# Fitting a minibinder to an archaeal riboflavin kinase

This site on an archaeal riboflavin kinase poses a mixed chemical problem. Its helices expose oily side chains beside acidic and basic ones, so a binder must cover nonpolar surface without stranding charges away from water or a partner.

Target sequence: MPLLLELARQGTEEKFCEVSSRELAEQVDSSRQTVDRRLDQLSEANLIDRELGPEGQAIRLTSEGSHFLRSIWMNLEEVYGAPPEALELSGRVTSGMGEGSYYVGKEEYRKQFREKLGFDPYPGTFDIKLDVRSLMLKKRLEISEGIKIEGFATEERSFGDVKCFPAKIKEEEAAVVLPSRTYQEEDVIEVVSPAKIRRKYGLEDGDGVSVEVEL

Starting binder, 92 residues: SEKEKLRKQVLDLAKEAEDYLKNGKSSLQAAMLGFRFANIWEENDVEALADDKKSDEVKRIITAIVNFPGDSPDARTVKAGARLIAAALGLN

Co-folded model of the target and the binder:
């Protein structure tokens, strides 16, 4: 499994990435010819999408490729790891795209936060740029069921589903939110809380912060 | 021979996987079957079995696994592993 794991490690789950067969061959201790043959077989098995062009190749894991890896990993964790009661995600305060106040302020979402999470969120998100270790831990949230906030449509547009996890940051009740449609970078998480965390605790961009997330 | 040893390894795993799809319930068993398929595929020259008449039974069982009805999460894991073997054998 080294080849498929190396492709996942390069971030091919979310979008096409430029991938060098020579560099892959070095990472998995194989020849370039062998790697190219295996990439064709991964594509034929519907585990990757592969686009070849004059400038090289671009690779993305399919949903089946991602499911395959995550299925194996989750079962190994069940046998060899104790299920965590909570995850601690750490990073630095960041300013996002400013979109959080727009969607978190919608009554159709706020109603569900009140009913399912037990609080009415401040209309905005507290955004954290995760460290590398916490980015790996975030994948546990992506594969977990969480609490579903249902999407909805208005006359002007549709709003997607949001997956949430109860959380605590500083001494505040909160939730980590994973919207199905986000403009944020992969290493940024969004946190909602009834408090405006940044103002209450005098936090600025670049300040270190941790959030405890319940699974 | 190495080829005969590989054919036996693939055949035995394919039989276990086919039986799992018919009778199995364990997600861990499905994950291990998928993992074992992927390891045999990557660590061996499975292509060497493609033009070998002695491999007809392997090809038949692998084809049956890939085409097994149902798309439960566990079945998908086993079938994905079998598709790697099928690709190496030139099956479609």
């Amino acid at each position: 499994m080294p080849l498929l794991l190396e492709l996942a490690r390069q971030g091919t789950e979310e979008k096409f990435c430029e991938v060098s067969s020579r560099e892959l061959a070095e990472q998995v201790d194989s020849s370039r010819q062998t790697v190219d043959r295996r990439l064709d077989q991964l594509s034929e098995a519907n585990l990757i999408d592969r686009e070849l062009g004059p400038e090289g190749q671009a690779i993305r894991l399919t949903s089946e490729g991602s499911h395959f890896l995550r299925s194996i990993w989750m079962n190994l964790e069940e046998v060899y790891g104790a299920p965590p009661e909570a995850l601690e995600l750490s990073g630095r305060v960041t300013s996002g795209m400013g979109e959080g106040s727009y969607y978190v302020g919608k009554e159709e979402y706020r109603k569900q936060f009140r009913e399912k999470l037990g609080f009415d969120p401040y209309p905005g998100t507290f955004d954290i740029k995760l460290d590398v270790r916490s980015l790996m831990l975030k994948k546990r949230l992506e594969i977990s069921e969480g609490i579903k906030i249902e999407g909805f449509a208005t006359e002007e547009r549709s709003f997607g589903d949001v997956k949430c996890f109860p959380a605590k940051i500083k001494e505040e009740e909160a939730a980590v939110v994973l919207p199905s449609r986000t403009y944020q970078e992969e290493d940024v998480i969004e946190v909602v809380s009834p408090a405006k965390i940044r103002r209450k605790y005098g936090l600025e961009d670049g300040d270190g912060v941790s959030v405890e997330v319940e699974l | 021979s190495e080829k005969e040893k590989l054919r036996k390894q693939v055949l035995d795993l394919a039989k276990e996987a086919e039986d799992y799809l018919k009778n199995g319930k364990s997600s861990l068993q499905a994950a291990m079957l998928g993992f074992r398929f992927a390891n045999i595929w990557e660590e061996n020259d499975v292509e060497a079995l493609a033009d070998d008449k002695k491999s007809d039974e392997v090809k038949r069982i692998i084809t049956a696994i890939v085409n097994f009805p149902g798309d439960s999460p566990d079945a998908r894991t086993v079938k994905a592993g079998a598709r790697l073997i099928a690709a190496a054998l030139g099956l479609n």

Nothing here comes from an experiment: structures and effects on binding are all computed predictions. Each mutant is built from, and compared with, the best design so far, called the reference.

## 1. Ala87 to Val, Ala88 to Arg

Does binding rise after these mutations in binder helix 5?

Prediction: No, it falls.

Val87 keeps alanine's contacts with target Gln41 and Glu44 and adds Ala45, but Arg88 brings a positive charge close to target Arg38. The salt bridge from binder Glu47 to target Arg37 also disappears. Repulsion is a plausible cause, though neither mutation is tested alone.

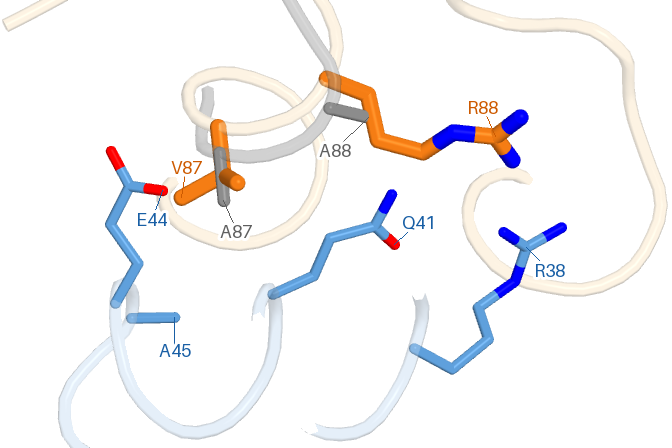
Ala87 to Val and Ala88 to Arg, with old side chains gray, new ones orange, and target Arg38, Gln41, Glu44 and Ala45 blue. Each close-up shows one of several predicted models, with close polar atoms joined by dashes; the text counts only contacts that most of the models share.

## 2. Glu42 to Arg, Ala87 to Val

If the budget covers only mutants that improve binding, does this pair qualify?

Prediction: It doesn't; binding drops sharply.

In helix 2, binder Glu42 hydrogen-bonds to the backbone of target Met1 and Leu3 and lies against Arg38. Arginine probably suits that setting poorly, but the mutant cannot be placed reliably, so its contacts are unknown.

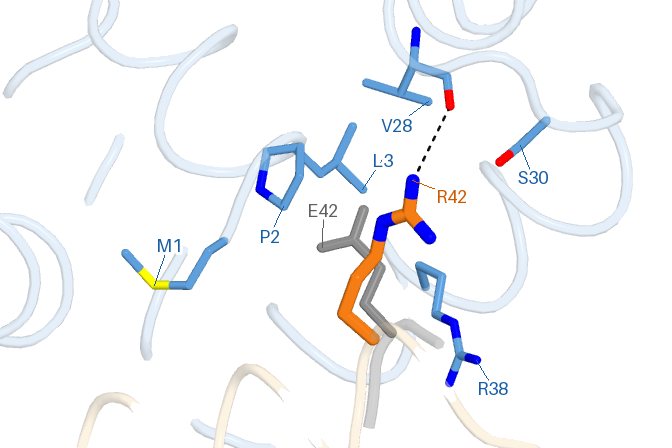
Glu42 to Arg, with target Met1, Pro2, Leu3 and Arg38.

## 3. Leu28 to Glu

Would this helix 2 mutation compromise the binder's hold?

Prediction: Unlikely; the hold tightens greatly, and this becomes the reference.

Leu28 rests against target Asn75 and Val79. Glutamate keeps the backbone hydrogen bond to Asn75 and forms a salt bridge with target Arg133. Binder Met32 and Phe35 gain contacts with target Arg133 and Met136 respectively, suggesting that the charge pair helps reseat the helix.

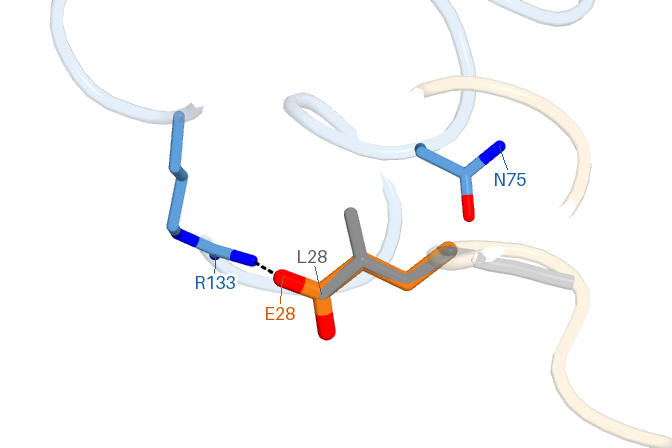
Leu28 to Glu, with target Asn75 and Arg133 and the old binder laid onto the new pose.

## 4. Trp41 to Phe

Is this helix 2 mutation expected to increase affinity?

Prediction: No; a decrease is expected.

Both rings contact target Arg38, Gln41 and Leu42, but phenylalanine lacks tryptophan's ring NH and loses the hydrogen bond to Gln41. That may explain the decline, along with the loss of binder Glu28's salt bridge.

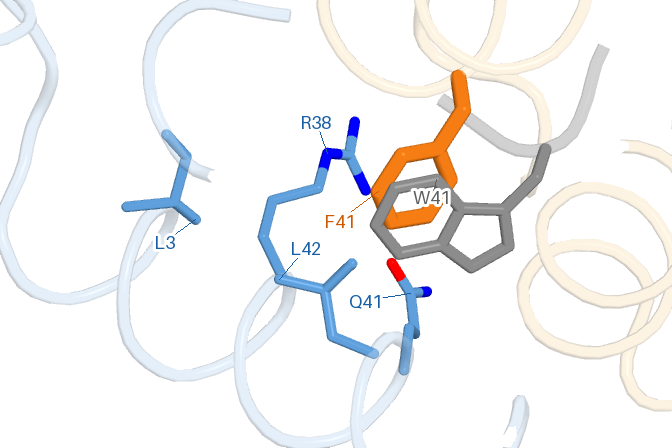
Trp41 to Phe, with target Leu3, Arg38, Gln41 and Leu42.

## 5. Asn39 to Thr, Val46 to Pro, Lys54 to Glu

May we ask whether these three mutations reduce the hold?

Prediction: No, it becomes firmer, and all three are carried forward.

Thr39 in helix 2 only grazes the target, while positions 46 (helix 3) and 54 (a loop) make no lasting contact before or after. The visible gain is indirect: binder Glu43 now touches and hydrogen-bonds to target Tyr80. No single mutation can take the credit.

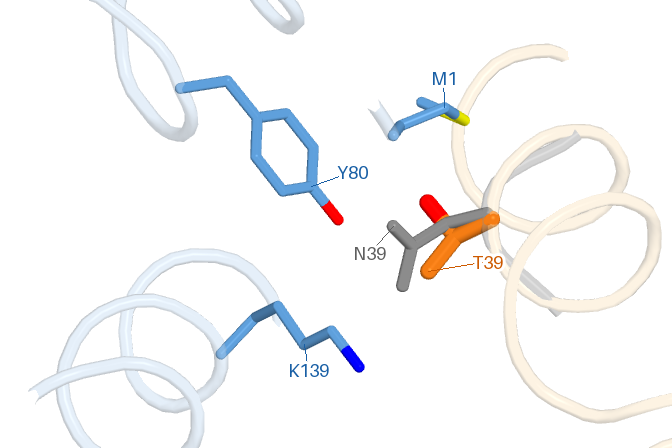
Asn39 to Thr, with target Met1, Tyr80 and Lys139 and the old binder laid onto the new pose.

## 6. Ala31 to Glu, Glu43 to Lys

Does this helix 2 mutant bind worse than the reference?

Prediction: No, about the same, so the reference stays.

Lys43 gives up glutamate's hydrogen bond to target Tyr80 and salt bridge to Lys139, yet rests against Pro2 and Tyr80. Binder Glu31 meets target Ser71, which alanine only skims. Gains and losses may cancel.

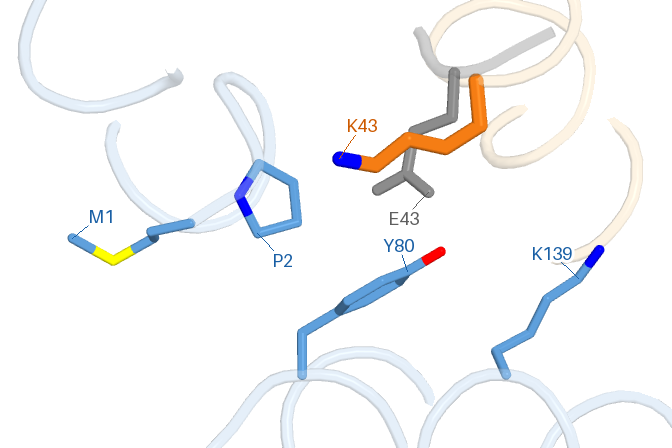
Glu43 to Lys, with target Met1, Pro2, Tyr80 and Lys139.

## 7. Glu42 to Leu, Leu84 to Phe

Does binding rise after this pair?

Prediction: No, it falls steeply.

Leucine's side chain cannot replace Glu42's hydrogen bonds to the backbone of target Leu3 and Leu4. In helix 5, Leu84 nestles among target Leu42, Ala45, Leu47 and Phe68, where a ring may be too bulky. Both explanations are tentative, since no dependable bound structure emerges.

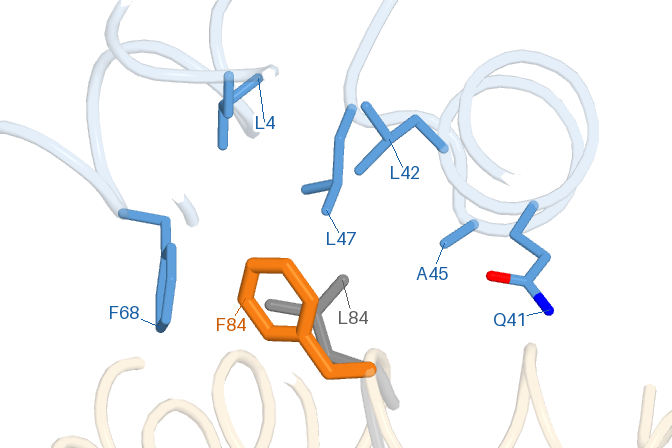
Leu84 to Phe, with target Leu42, Ala45, Leu47 and Phe68.

## 8. Glu28 to Leu, Thr39 to Asn, Glu47 to Asp

On a budget reserved for improvements, does this mutant qualify?

Prediction: It doesn't; binding goes far down.

Leu28 returns to target Asn75 and Val79, giving up the Arg133 salt bridge, and binder Met32 leaves target Val132, Arg133 and Met136. In helix 3, the shorter Asp47 pairs with target Arg37 but no longer Arg38. The result fits the value of Glu28 in mutant 3, though the other mutations may contribute.

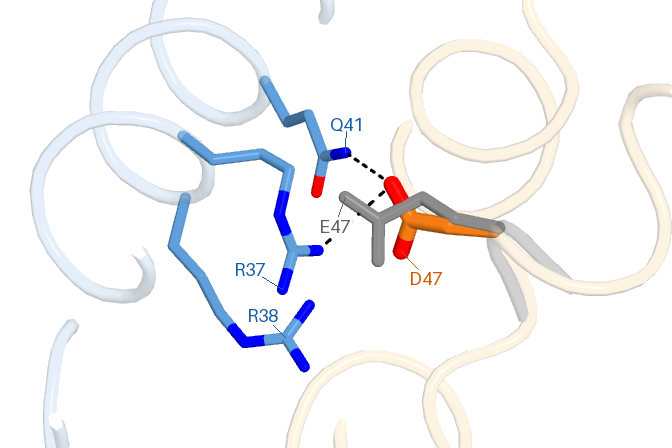
Glu47 to Asp, with target Arg37, Arg38 and Gln41 and the old binder laid onto the new pose.

## 9. Lys5 to Glu, Arg36 to Lys

Would these mutations in helices 1 and 2 compromise the hold?

Prediction: Unlikely; it tightens, and both join the reference.

Lys5 brushes target Thr182, and Arg36 brushes target Val132. Neither replacement touches the target consistently, so the contacts do not explain the gain.

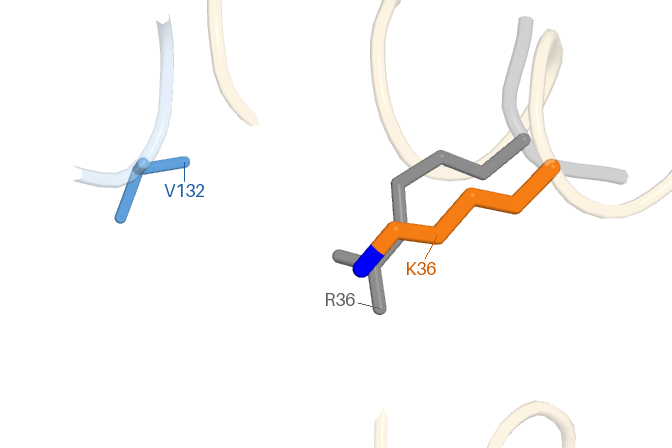
Arg36 to Lys, with target Val132.

## 10. Glu42 to Ile

Is this mutation expected to increase affinity?

Prediction: No; a large decrease is expected.

Isoleucine lies against target Met1 and Pro2 but loses the hydrogen bonds to the Leu3 and Leu4 backbone. Binder Phe35 also parts from target Asn75, Val79 and Tyr80. This lone mutation suggests that the carboxylate anchors helix 2, consistent with mutants 2 and 7.

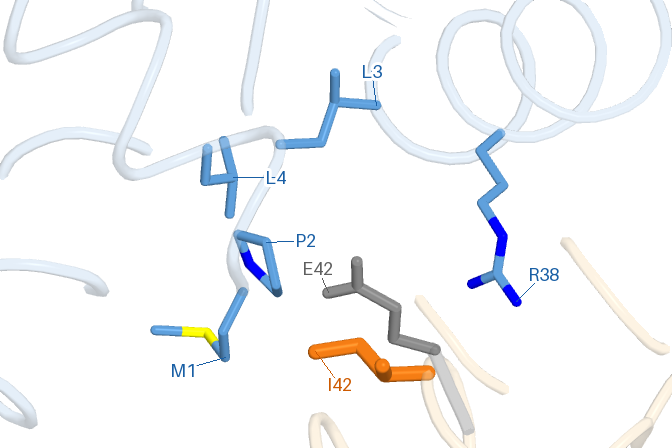
Glu42 to Ile, with target Met1, Pro2, Leu3, Leu4 and Arg38.

## 11. Thr39 to Asn

If you don't mind the question, does this reversal reduce the hold?

Prediction: No, it is essentially unaffected, and Thr39 stays.

Threonine skims target Tyr80, whereas asparagine hydrogen-bonds to it and touches Met1. Meanwhile, binder Met32 loses target Met136. An extra hydrogen bond need not bring a net gain.

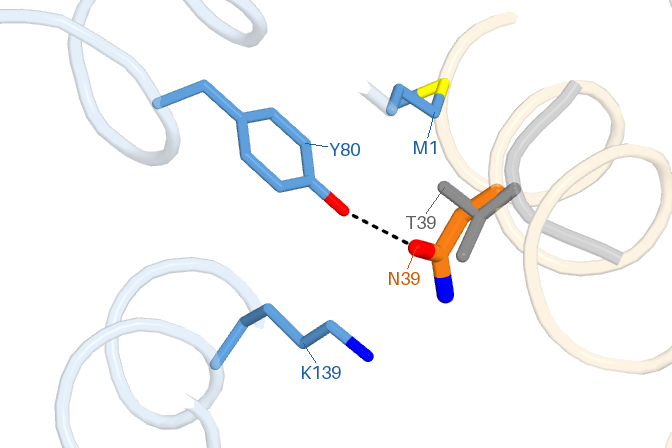
Thr39 to Asn, with target Met1, Tyr80 and Lys139.

## 12. Ala80 to Phe, Arg83 to Met, Leu84 to Met

Is this helix 5 mutant a worse binder than the reference?

Prediction: Yes, it binds worse.

Phe80 reaches beyond target Phe68 to Leu47 and Glu64, and Met84 adds target Leu4. However, Met83 loses arginine's hydrogen bond to the target Ala45 backbone, and binder Glu47 and Arg76 each lose a salt bridge. The added packing apparently fails to repay the polar losses.

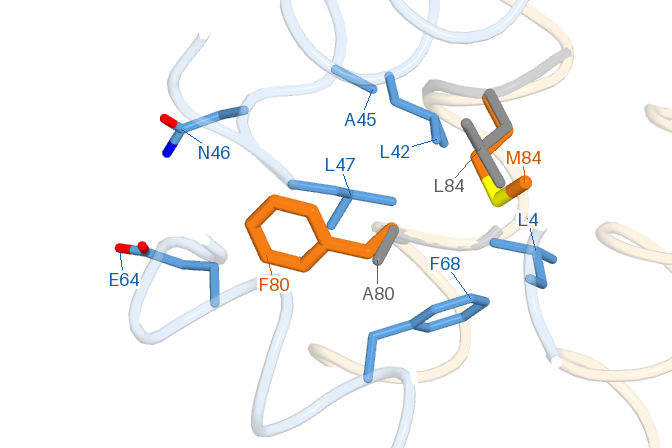
Leu84 to Met and Ala80 to Phe, with target Leu4, Leu42, Leu47, Glu64 and Phe68.

## 13. Gly34 to Leu, Pro73 to Asp

Does binding rise after these two mutations?

Prediction: No, it falls a long way.

In helix 2, Leu34 presses against target Phe68 and Ile72, which glycine hardly reaches. In helix 5, Asp73 loses proline's backbone hydrogen bond to target His67. Binder Trp41, Glu47 and Arg76 also lose contacts. Leucine may wedge the surfaces apart, but its effect cannot be separated from aspartate's.

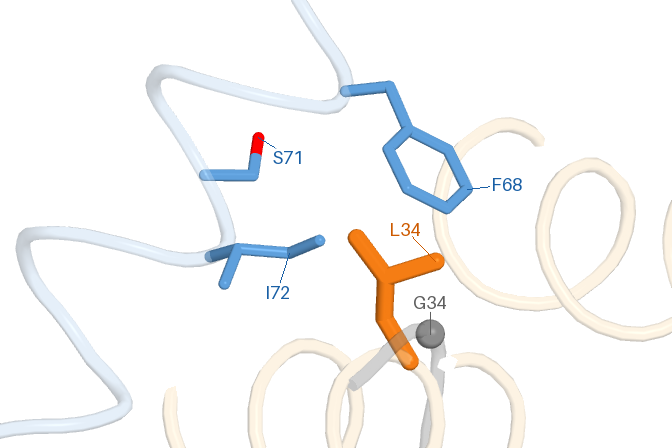
Gly34 to Leu, with target Phe68, Ser71 and Ile72.

## 14. Arg76 to Lys

With funds only for better binders, does this helix 5 mutation qualify?

Prediction: It doesn't; binding is about flat, and Arg76 stays.

Arginine pairs with target Glu64 and leans on His67, while lysine only grazes His67. Binder Arg83 takes over the salt bridge, which may compensate.

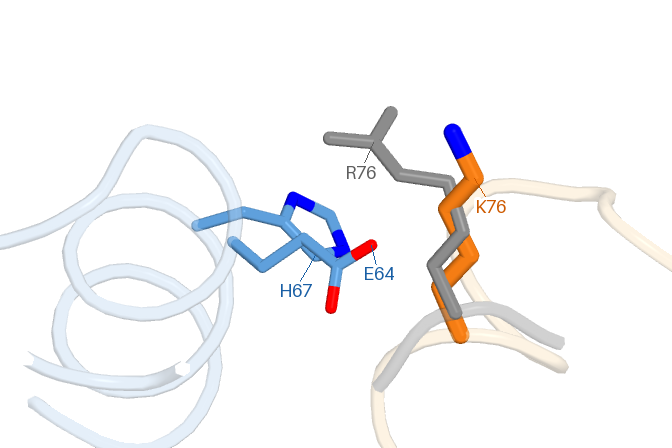
Arg76 to Lys, with target Glu64 and His67.

## 15. Gly81 to Lys, Leu84 to Glu, Leu91 to Phe

Would these mutations compromise the hold?

Prediction: Yes, probably severely.

Glu84 would put a charge into leucine's oily seat among target Leu42, Leu47 and Phe68. Lys81 adds bulk to helix 5 near target Phe68, while binder Leu91, in a loop, has no lasting contact to lose. Burying charge is a likely cost, but the mutant has no trustworthy pose to check.

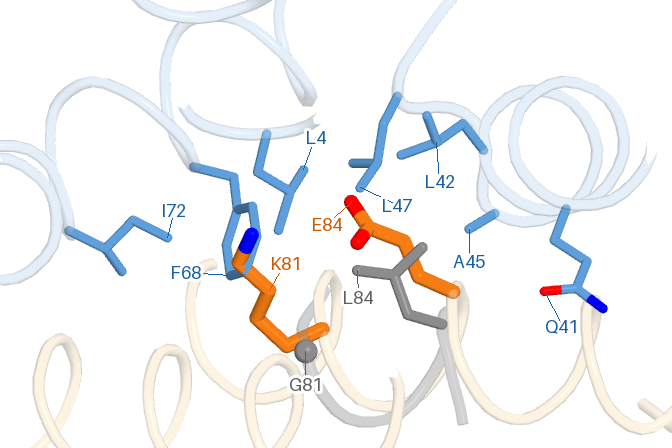
Leu84 to Glu and Gly81 to Lys laid onto the reference pose, with target Leu42, Leu47, Phe68 and Ile72.

## What this target wants

Mutant 9 is the best design, with a confidently modelled interface and far better predicted binding than the start. It carries Lys5 to Glu, Leu28 to Glu, Arg36 to Lys, Asn39 to Thr, Val46 to Pro and Lys54 to Glu.

Final sequence: SEKEELRKQVLDLAKEAEDYLKNGKSSEQAAMLGFKFATIWEENDPEALADDKESDEVKRIITAIVNFPGDSPDARTVKAGARLIAAALGLN

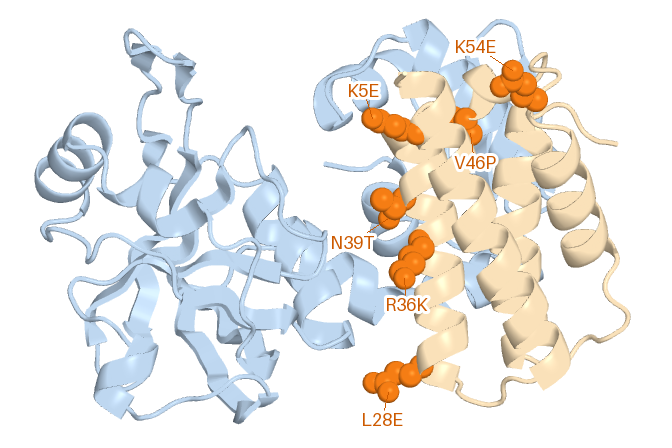
The final complex, with the target pale blue, the binder pale orange and side chains that differ from the start as orange spheres.

The predictions favor nonpolar packing supported by well-placed acids. Binder Leu84 fits among target Leu42, Leu47 and Phe68, and Trp41 combines packing with a hydrogen bond to target Gln41. Binder Phe35, never mutated here, covers target Ile72, Leu76, Val79 and Tyr80.

Glutamate is favored at binder position 42, facing the target's N-terminal backbone, and at 28, although its bridge to target Arg133 is not among the final model's main contacts. Binder Glu47 pairs with target Arg37 and Arg38 but is never tested alone. Position 39 accepts threonine or asparagine, and 76 accepts arginine or lysine.

The predictions disfavor replacing Glu42 or shrinking Trp41. Less certainly, because those mutations come in groups, they also disfavor positive charge near target Arg38, charge at binder position 84, and extra bulk facing target Phe68.